The target was a polymerase beta nucleotidyltransferase domain-containing protein from Bacteroidota, and the binder was a nanobody.

Target sequence: MKELRLDIKPRAHITRYVFGSAVYSDTPSDIDVAIIYDRQYVSVEDAIAYRRALVNEMRVLNSMMIDAILLSMEEEMEMAFLENAKYLAF
Starting nanobody sequence: EVQLVESGGGLVQAGGSLRLSCAASGSTFNFFESRWYRQAPGKQRELVASITEGGRTNYVDSVKGRFTISRDNAENTLYLQMNSLKPEDTAVYYCWDAYEDETAREYWGQGTQVTVSS

Predicted structure:
């Protein structure tokens, strides 16, 4: 697993995960990130703004392309997006 | 101002195919993180497929292997190729994008009807 800089500002009611090749490869081409928010407490607009800030900061910290997906908690359950056994919360 | 407009819906027999398109108006809009949702009669709107800025695609289990989401940034168009259609795919289909401009808002299309007859 590649050493990654993941010291990104947290936000209440938003959880973030690294997944894909960055979790299991020594030579990933990008960093895949899932951002899951609780729409009872975080508007979609605030979640989009958070995604923008997170991507910009992670790209600078790691000098890598960041590919993010933004899902509400209900959408993540429907998509079963994190069923890949190789993800890391940060 | 940006508007998303779906097209390509219609009536098709089970086993058939349709290709949905979603065009964005406005000279400054580009599809970024995009999705197709659908809403069947009497049901809640559900996520069907997504494509990230980097091109990673994801699907709900019920459409995996049959539907393909894609994006053409040069044509400013989002697509959903639907193959092996089933009656349970009958719904109004909506495109969606979370374009990152200074407003940080989501954009919805008005929807296109897909009806699959048995």
């Amino acid at each position: 697993m590649k050493e990654l800089r993941l010291d990104i500002k947290p936000r209440a009611h938003i959880t973030r995960y690294v997944f894909g090749s960055a979790v299991y490869s020594d030579t990933p081409s990008d960093i895949d990130v899932a951002i899951i928010y609780d729409r009872q407490y975080v508007s979609v607009e605030d979640a989009i703004a958070y995604r923008r800030a997170l991507v910009n900061e992670m790209r600078v910290l790691n000098s890598m392309m960041i590919d993010a997906i933004l899902l509400s908690m209900e959408e993540e359950m429907e998509m079963a997006f994190l069923e890949n056994a190789k993800y890391l919360a940060f | 101002e940006v508007q998303l407009v779906e097209s390509g819906g219609g009536l098709v027999q089970a086993g058939g195919s349709l290709r949905l398109s979603c065009a964005a108006s406005g000279s400054t809009f580009n599809f970024f993180e995009s999705r197709w949702y659908r809403q069947a009669p009497g049901k809640q709107r559900e996520l069907v497929a997504s494509i990230t800025e980097g091109g990673r695609t994801n699907y709900v289990d019920s459409v995996k292997g049959r539907f393909t989401i894609s994006r053409d940034n040069a044509e400013n168009t989002l697509y959903l190729q639907m193959n092996s259609l089933k009656p349970e795919d009958t719904a109004v289909y909506y495109c969606w994008d979370a374009y990152e401009d200074e407003t940080a808002r989501e954009y919805w299309g008005q929807g296109t009807q897909v009806t699959v007859s048995s």

Every structure, contact and binding effect described here was computed, not measured in a laboratory. Residues were numbered sequentially along each chain.

The first round used the starting nanobody as its template, meaning the best design so far. The mutation was R to Y at position 56, in CDR2. R56 lay against the target's F19, in a loop, and formed a salt bridge with D32, on a strand. The change was predicted to be detrimental to binding the target, so the template stayed as it was. In the model, Y56 kept F19 and added contact with the target's F81, but the salt bridge was gone. An uncharged ring probably could not replace a positive charge beside an acidic residue.

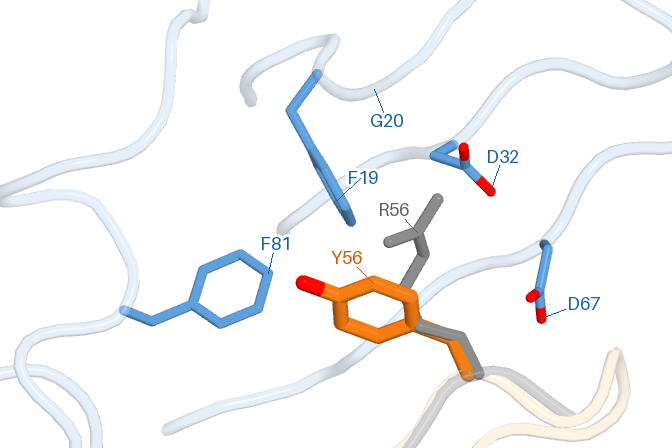
Close-up of R to Y at position 56, with the old side chain in gray, the new one in orange and the target's F19, G20, D32, D67 and F81 in blue. Each close-up shows one of several predicted models, with close polar atoms joined by dashes; the description keeps to bonds found in a majority of the models.

The second round tested G to V at position 55, also in CDR2. G55 sat at the rim of the interface, only just reaching the target's D67. The modelled effect on target engagement was comparable to the template, and the mutation was not carried forward. V55 had the same marginal contact with D67. With so little touching the target before or after, there was probably not much to gain or lose.

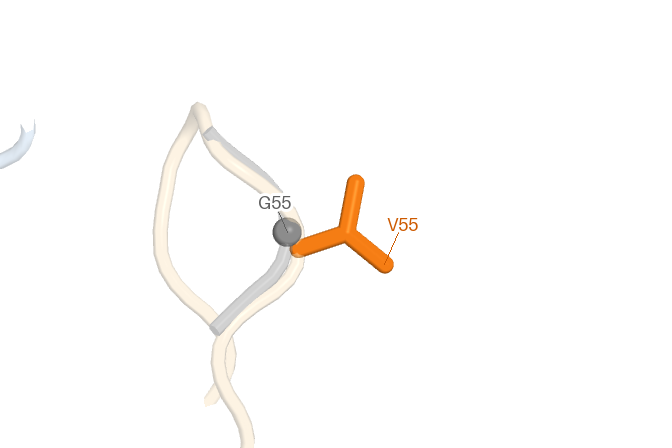
Close-up of G to V at position 55, where no target residue was close enough to be drawn.

The third round turned to CDR3, with E to L at position 106. E106 rested against V44, on a helix of the target. With this mutation introduced, the predicted verdict for binding was a severe impairment, and the template was kept. The model could not place the variant reliably on the target, so there were no new contacts to read. A greasy side chain next to V44 might have seemed reasonable, and the contacts did not explain why it failed.

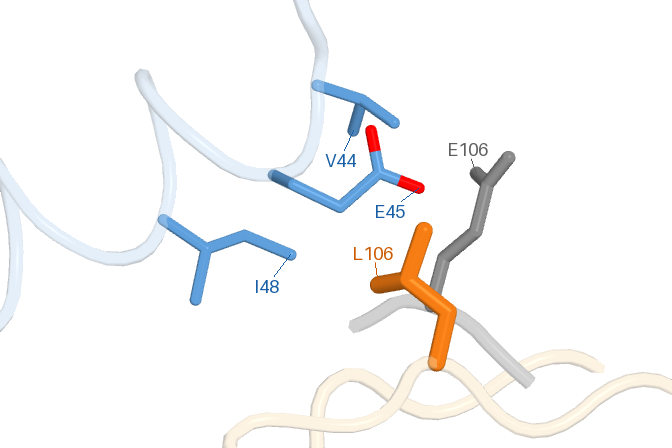
Close-up of E to L at position 106, with the target's V44, E45 and I48.

The fourth round combined three mutations: E to W at position 33 in CDR1, G to E at position 54 in CDR2, and E to A at position 102 in CDR3. E33 was a busy residue: it formed a salt bridge with the target's R51, lay against I69 and L70, and its side chain hydrogen-bonded to the backbone of L70. G54 used its own backbone to hydrogen-bond to D67, and E102 lightly grazed R52. What the triple variant was predicted to do to binding, relative to the template, was reduce it greatly, and the template stood. No dependable pose emerged. One likely contributor was the new negative charge at position 54, close to the target's acidic D67, but the three effects could not be separated.

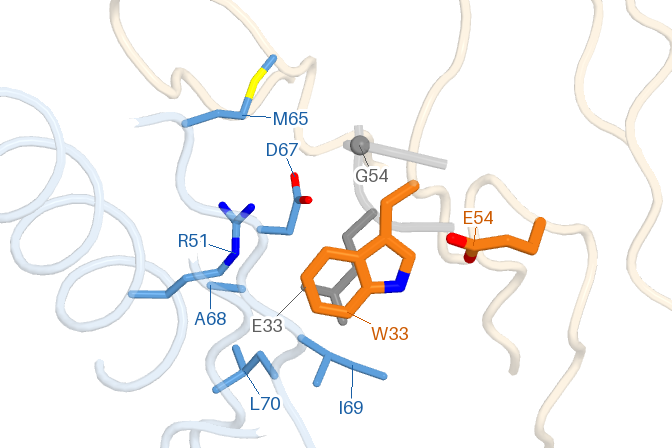
Close-up of E to W at position 33 and G to E at position 54, with the target's R51, M65, D67, A68, I69 and L70.

The fifth round made a single mutation in CDR3, E to K at position 100. E100 formed a salt bridge with the target's R51 and lay against its helical neighbor R52. The mutation was predicted to render the binder far less potent at binding the target, and it was dropped. The variant had no well-defined placement. The likely reason was charge: K put a positive side chain where the target already presented two arginines.

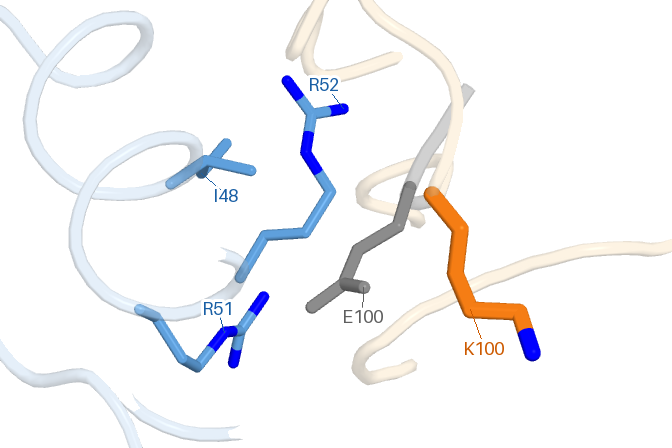
Close-up of E to K at position 100, with the target's I48, R51 and R52.

The sixth round paired E to I at position 33 with E to W at position 102. E33 still had its salt bridge to R51 and its contacts with I69 and L70, while E102 had only its faint touch on R52. The double variant, modelled with the target, was seemingly a much weaker binder, so the template did not change. Its position on the target could not be trusted. I33 could not have made the side-chain hydrogen bond to the backbone of L70, which may have contributed, though W102 was not tested apart from it.

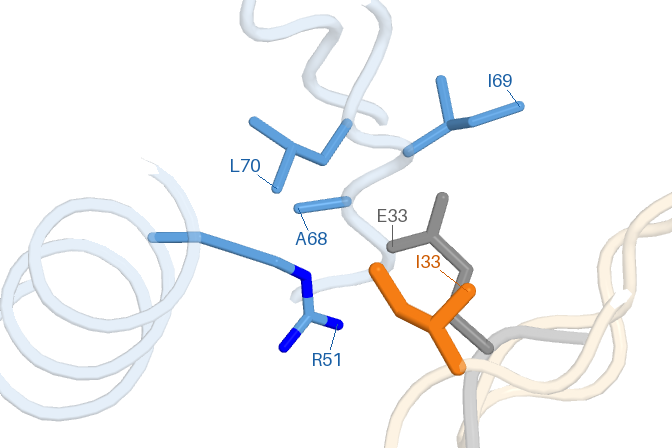
Close-up of E to I at position 33, with the target's R51, A68, I69 and L70.

The seventh round joined Y to F at position 59, in CDR2, with R to Y at position 105, in CDR3. Y59 only brushed the target's M79, and R105 only brushed E45 and I48. The pair was predicted to be detrimental to binding the target, and neither mutation was kept. F59 behaved much like Y59, whereas Y105 settled firmly against E45 and I48, and the binder's E100 gained a salt bridge with R52. Elsewhere, E33 lost its packing on L70, Y37 its packing on E75, and A98 its packing on I48. The local gains probably did not cover those losses.

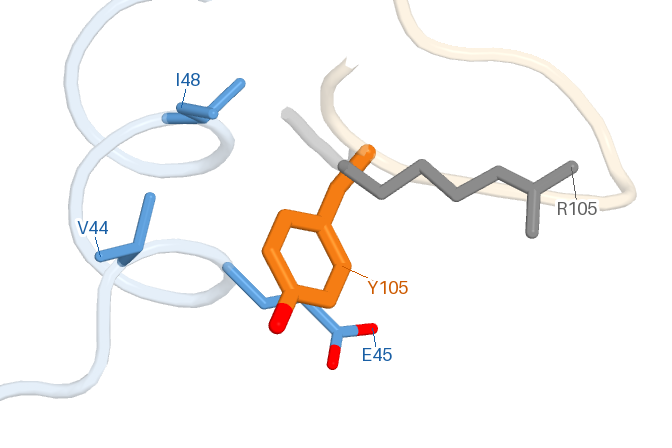
Close-up of R to Y at position 105, with the target's V44, E45 and I48.

The eighth round returned to position 100 with E to D. In the template, E100 paired with the target's R51 and lay against R52. The modelled effect on target engagement was improved relative to the template, so D100 was carried forward. The shorter residue now formed its salt bridge with R52, kept its packing there, and added a hydrogen bond from its own backbone to R52. D kept the negative charge that suits this arginine pair, and its smaller size probably allowed the closer fit.

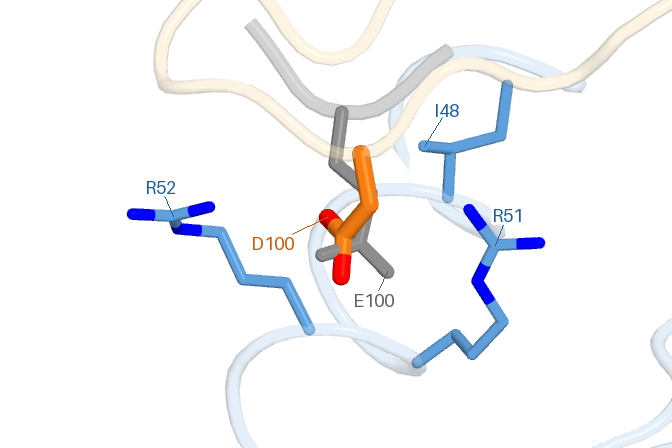
Close-up of E to D at position 100, with the target's I48, R51 and R52.

The ninth round built on that new template with E to F at position 33 and A to Q at position 98, in CDR3. E33 kept its links to R51, I69 and L70; A98 lay against I48 and hydrogen-bonded to R51 through its backbone. With both mutations introduced, the predicted verdict for binding was a large impairment, and the template was retained. The model offered no convincing arrangement. Like I33 before it, F33 had no polar group to hydrogen-bond to the backbone of L70, a plausible part of the problem, although Q98 may have mattered too.

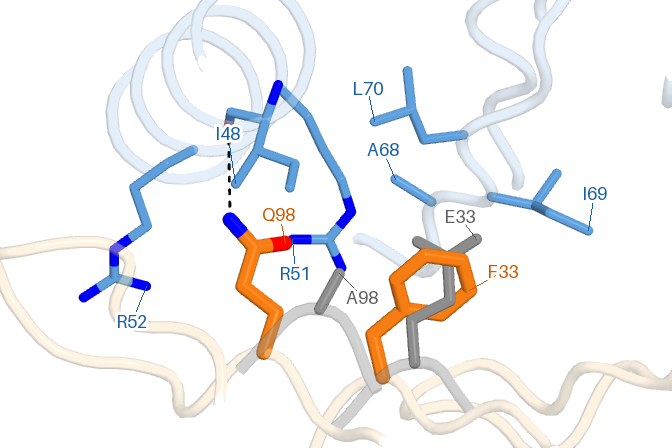
Close-up of E to F at position 33 and A to Q at position 98, with the target's I48, R51, R52, A68, I69 and L70.

The tenth round tested R to P at position 35, in CDR1, together with E to Q at position 106. The side chain of R35 hydrogen-bonded to the backbone of the target's L70 and formed a salt bridge with E75, on a helix. E106 lay against V44, with its negative charge close to that of E45. What this pair was predicted to do to binding, relative to the template, was reduce it sharply, and both mutations were discarded. No pose could be relied on. P35 could supply neither the positive charge nor the side-chain hydrogen bond of R35, which probably hurt, but the share due to Q106 was unknown.

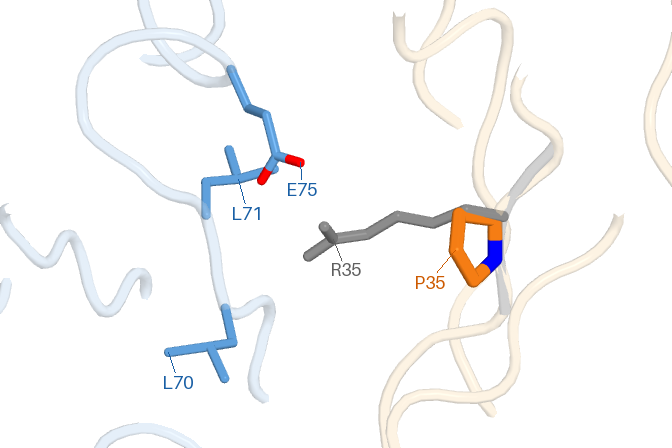
Close-up of R to P at position 35, laid onto the earlier design's pose, with the target's L70, L71 and E75.

The eleventh round combined F to L at position 32, E to D at position 33 and T to A at position 52. F32 lay against the target's R51, E33 made its usual contacts with R51, I69 and L70, and T52, in CDR2, hydrogen-bonded to D67 and rested on I69. Together the mutations were predicted to render the binder far less potent at binding the target, and the template was unchanged. This variant did have a readable pose. L32 hardly met R51, D33 kept R51 but lost I69 and L70, and A52 lost its hydrogen bond to D67. Smaller side chains with less reach were the likely common thread.

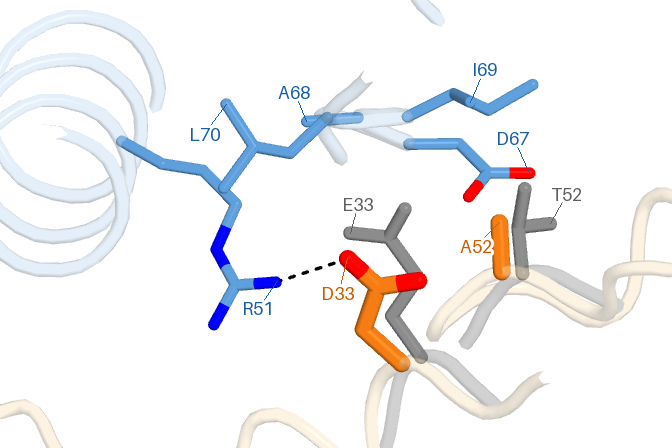
Close-up of E to D at position 33 and T to A at position 52, with the target's R51, D67, A68, I69 and L70.

The twelfth round again included E to D at position 33, now with R to Y at position 35 and N to Q at position 58. E33 bridged to R51 and met I69 and L70, R35 held L70 and E75, and N58, in CDR2, lay against the target's M79 and F81. The triple variant, modelled with the target, was seemingly a much weaker binder and was set aside. Its placement was too uncertain to interpret. Y35 removed the positive charge facing E75, a likely cost, but the contributions of the three could not be told apart.

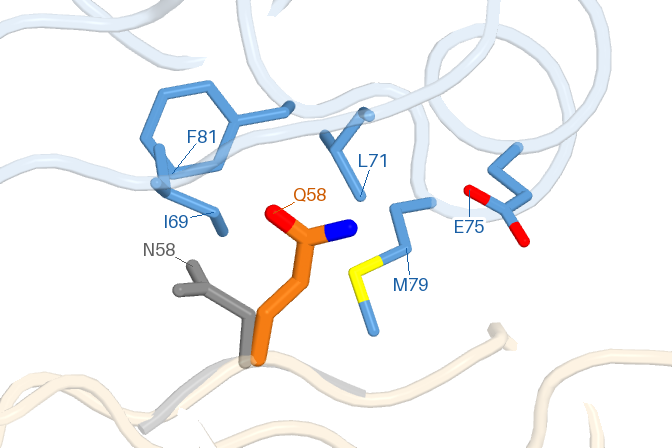
Close-up of N to Q at position 58, laid onto the earlier design's pose, with the target's I69, L71, E75, M79 and F81.

The thirteenth round made one mutation in CDR2, E to D at position 53. E53 made only slight contact with the target's I66 and D67. The mutation was predicted to be detrimental to binding the target, and E53 stayed in the template. D53 sat near D67, negative beside negative. F32 gained packing on I48, and R56 gained packing on D32 and a salt bridge with D67, but E33 lost its salt bridge with R51 and its packing on I69 and L70. Losing so much around E33 probably outweighed the gains.

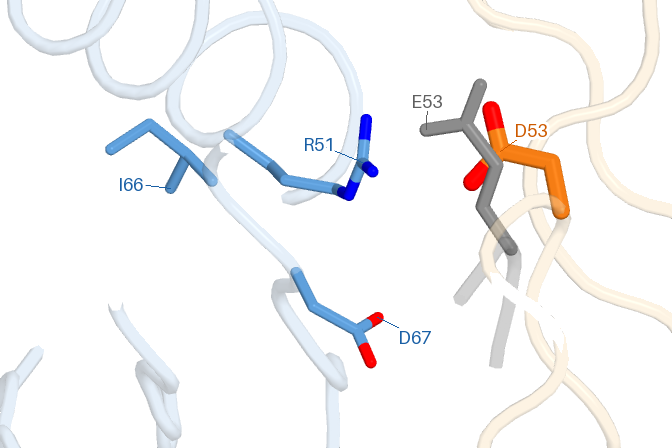
Close-up of E to D at position 53, with the target's R51, I66 and D67.

The fourteenth round went back to position 106 with E to Y. E106 lay against V44, close to the like-charged E45. The modelled effect on target engagement was reduced relative to the template, so the mutation was not adopted. Locally, Y106 looked richer, packing on V44, E45 and I48 and hydrogen-bonding to E45. Meanwhile E33 lost its packing on I69 and L70, and A98 lost its backbone hydrogen bond to R51. The better local contacts were probably paid for elsewhere.

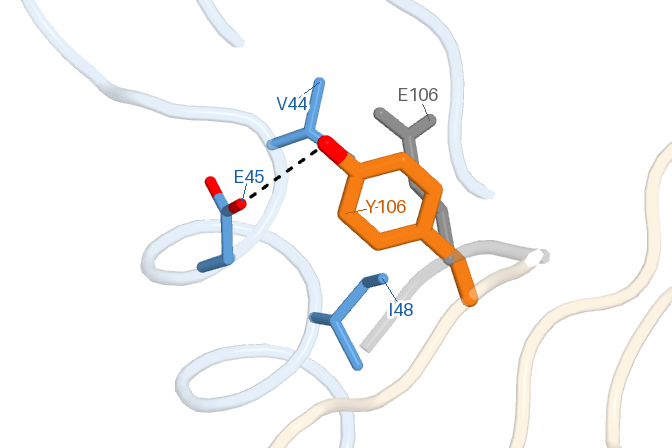
Close-up of E to Y at position 106, with the target's V44, E45 and I48.

The fifteenth round combined F to P at position 31, E to Q at position 33 and N to Y at position 58. F31, in CDR1, had no steady contact with the target. E33 bridged to R51 and met I69 and L70, while N58 packed on M79 and F81. With all three introduced, the predicted verdict for binding was an improvement, and all three entered the template. P31 still touched nothing steadily. Q33 gave up the salt bridge but kept I69 and the side-chain hydrogen bond to the backbone of L70, and Y58 reached F19 and I69 as well as M79 and F81. F32 gained I48 and L70, and E53 took up a salt bridge with R51. In exchange, G54 lost its hydrogen bond to D67, R56 its packing on F19, and A98 its packing on I48. The larger aromatic ring at 58 was a plausible source of benefit, but no variant isolated it.

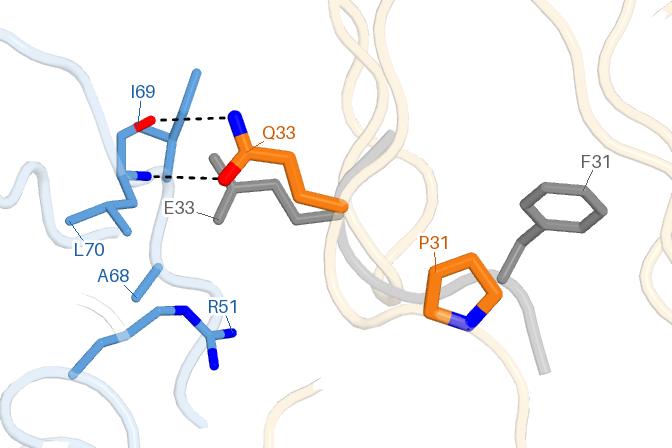
Close-up of E to Q at position 33 and F to P at position 31, with the target's R51, A68, I69 and L70.

The sixteenth round tried E to D at position 53 again, this time alongside A to G at position 98. In this template E53 formed a salt bridge with the target's R51, and A98 just touched I48. What the pair was predicted to do to binding, relative to the template, was improve it, and both mutations were carried forward. D53 only skimmed R51, G98 had no steady contact, and R56 lost its packing on D32 and its salt bridge with D67; the one gain was Q33 packing on L70. The contacts did not really explain the better result.

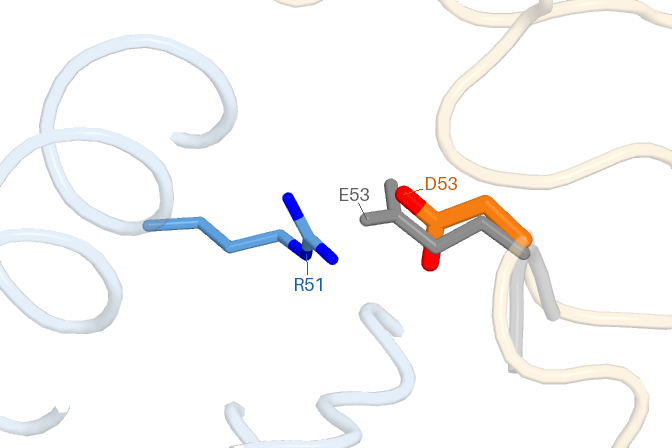
Close-up of E to D at position 53, with the target's R51.

The seventeenth round paired G to L at position 55 with Y to W at position 58. G55 still barely met D67, while Y58 packed on F19, I69, M79 and F81. The two mutations were predicted to render the binder far less potent at binding the target, and the template remained. L55 had no steady contact, W58 kept M79 and F81 but lost F19 and I69, and V60, a framework residue, lost E78 and M79. The bulkier W probably did not fit this pocket of contacts as Y had, though L55 may have contributed.

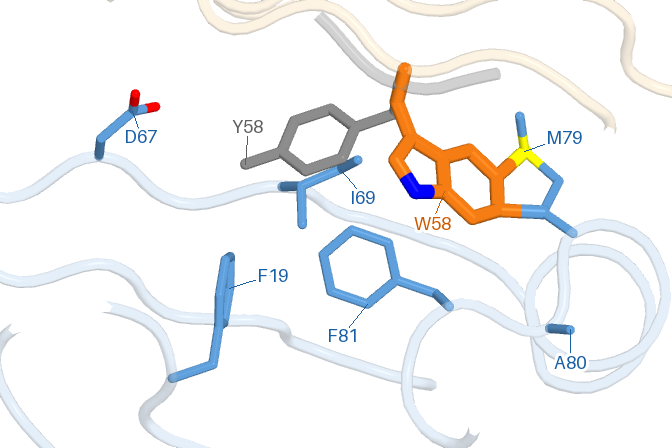
Close-up of Y to W at position 58, with the target's F19, D67, I69, M79, A80 and F81.

The eighteenth round combined F to L at position 32, R to T at position 56 and Y to H at position 58. F32 packed on I48, R51 and L70; R56 formed salt bridges with D30 and D32 and packed on D67; Y58 covered F19, I69, M79 and F81. The triple variant, modelled with the target, was seemingly a much weaker binder, and none of it was kept. L32 retained only R51, T56 had just a hydrogen bond to D67, and H58 lost F19 and I69 while hydrogen-bonding to the backbone of M79. Y99 gained V44, but Q33 lost its packing on L70, R35 its hydrogen bond to L70, and Y37 its hydrogen bond to E75. Losing the positive charge at 56 was probably one cause among several.

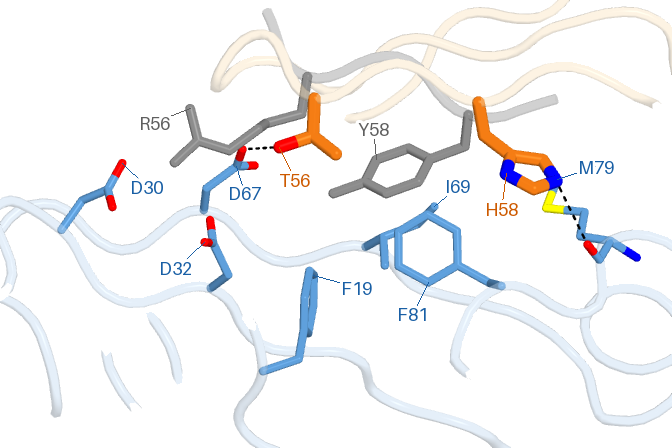
Close-up of Y to H at position 58 and R to T at position 56, with the target's F19, D30, D32, D67, I69, M79 and F81.

The nineteenth round brought together N to G at position 30, Q to E at position 33 and E to D at position 102. N30, in CDR1, had no steady contact, Q33 packed on I69 and L70 and hydrogen-bonded to the backbone of L70, and E102 grazed R52. The combination was predicted to be strongly detrimental to binding the target, so the template was left alone. E33 regained its salt bridge with R51 and D102 formed one with R52, yet E33 lost its packing on I69 and L70. F32 lost I48 and L70 while gaining V55, and L47 lost its backbone hydrogen bond to E78. G54 regained its hydrogen bond to D67. The added salt bridges probably did not repay the lost nonpolar contact.

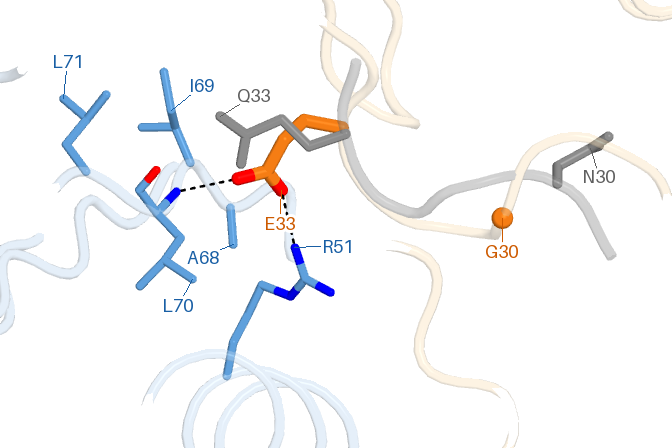
Close-up of Q to E at position 33 and N to G at position 30, with the target's R51, A68, I69, L70 and L71.

The best design was therefore the template from the sixteenth round, carrying P31, Q33, D53, Y58, G98 and D100. It was predicted to bind far better than the starting nanobody.

Final nanobody sequence: EVQLVESGGGLVQAGGSLRLSCAASGSTFNPFQSRWYRQAPGKQRELVASITDGGRTYYVDSVKGRFTISRDNAENTLYLQMNSLKPEDTAVYYCWDGYDDETAREYWGQGTQVTVSS

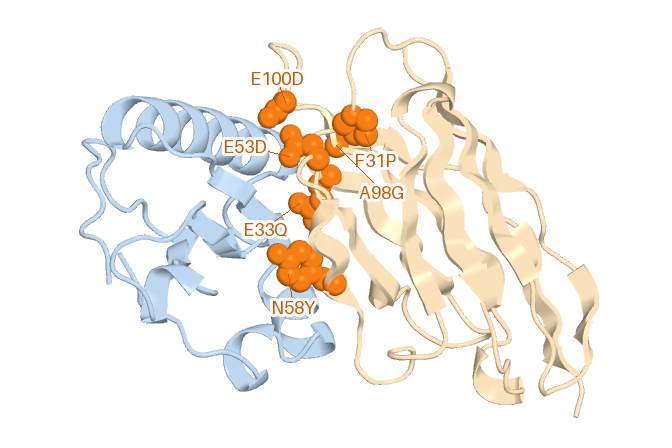
The whole final complex, with the target in pale blue, the binder in pale orange and the side chains that differ from the start as orange spheres.

The predictions favored a binder that matched this target's charges and covered its nonpolar patches. The clearest lesson was at position 100, where single mutations showed that an acid suited R51 and R52: K was far worse, and D was better than E. The reverse held at position 56, where R faced the acidic D30, D32 and D67. Y alone was worse there, and T failed within a group.

Position 58 favored Y, which spanned F19, I69, M79 and F81; Q, W and H all appeared in losing combinations. Position 33 favored Q, which could hydrogen-bond to the backbone of L70 and still pack on I69 and L70. W, I, F, D and a return to E all fell in groups, so that preference is suggestive, not proven. R at position 35, facing L70 and E75, and F at position 32, against I48, R51 and L70, also looked worth keeping, again on grouped evidence. Y37, L47 and V60 contacted the E75 to M79 stretch and were never mutated.

Position 106 was best left as E, since L and Y each lost alone, though the contacts gave no clear reason. Position 53 depended on context: D lost alone in one template and won beside G98 in a later one. The predictions advised against positive charge near R51 and R52, against giving up the positive charge at 56, and against trading the contacts with I69 and L70 for an extra salt bridge.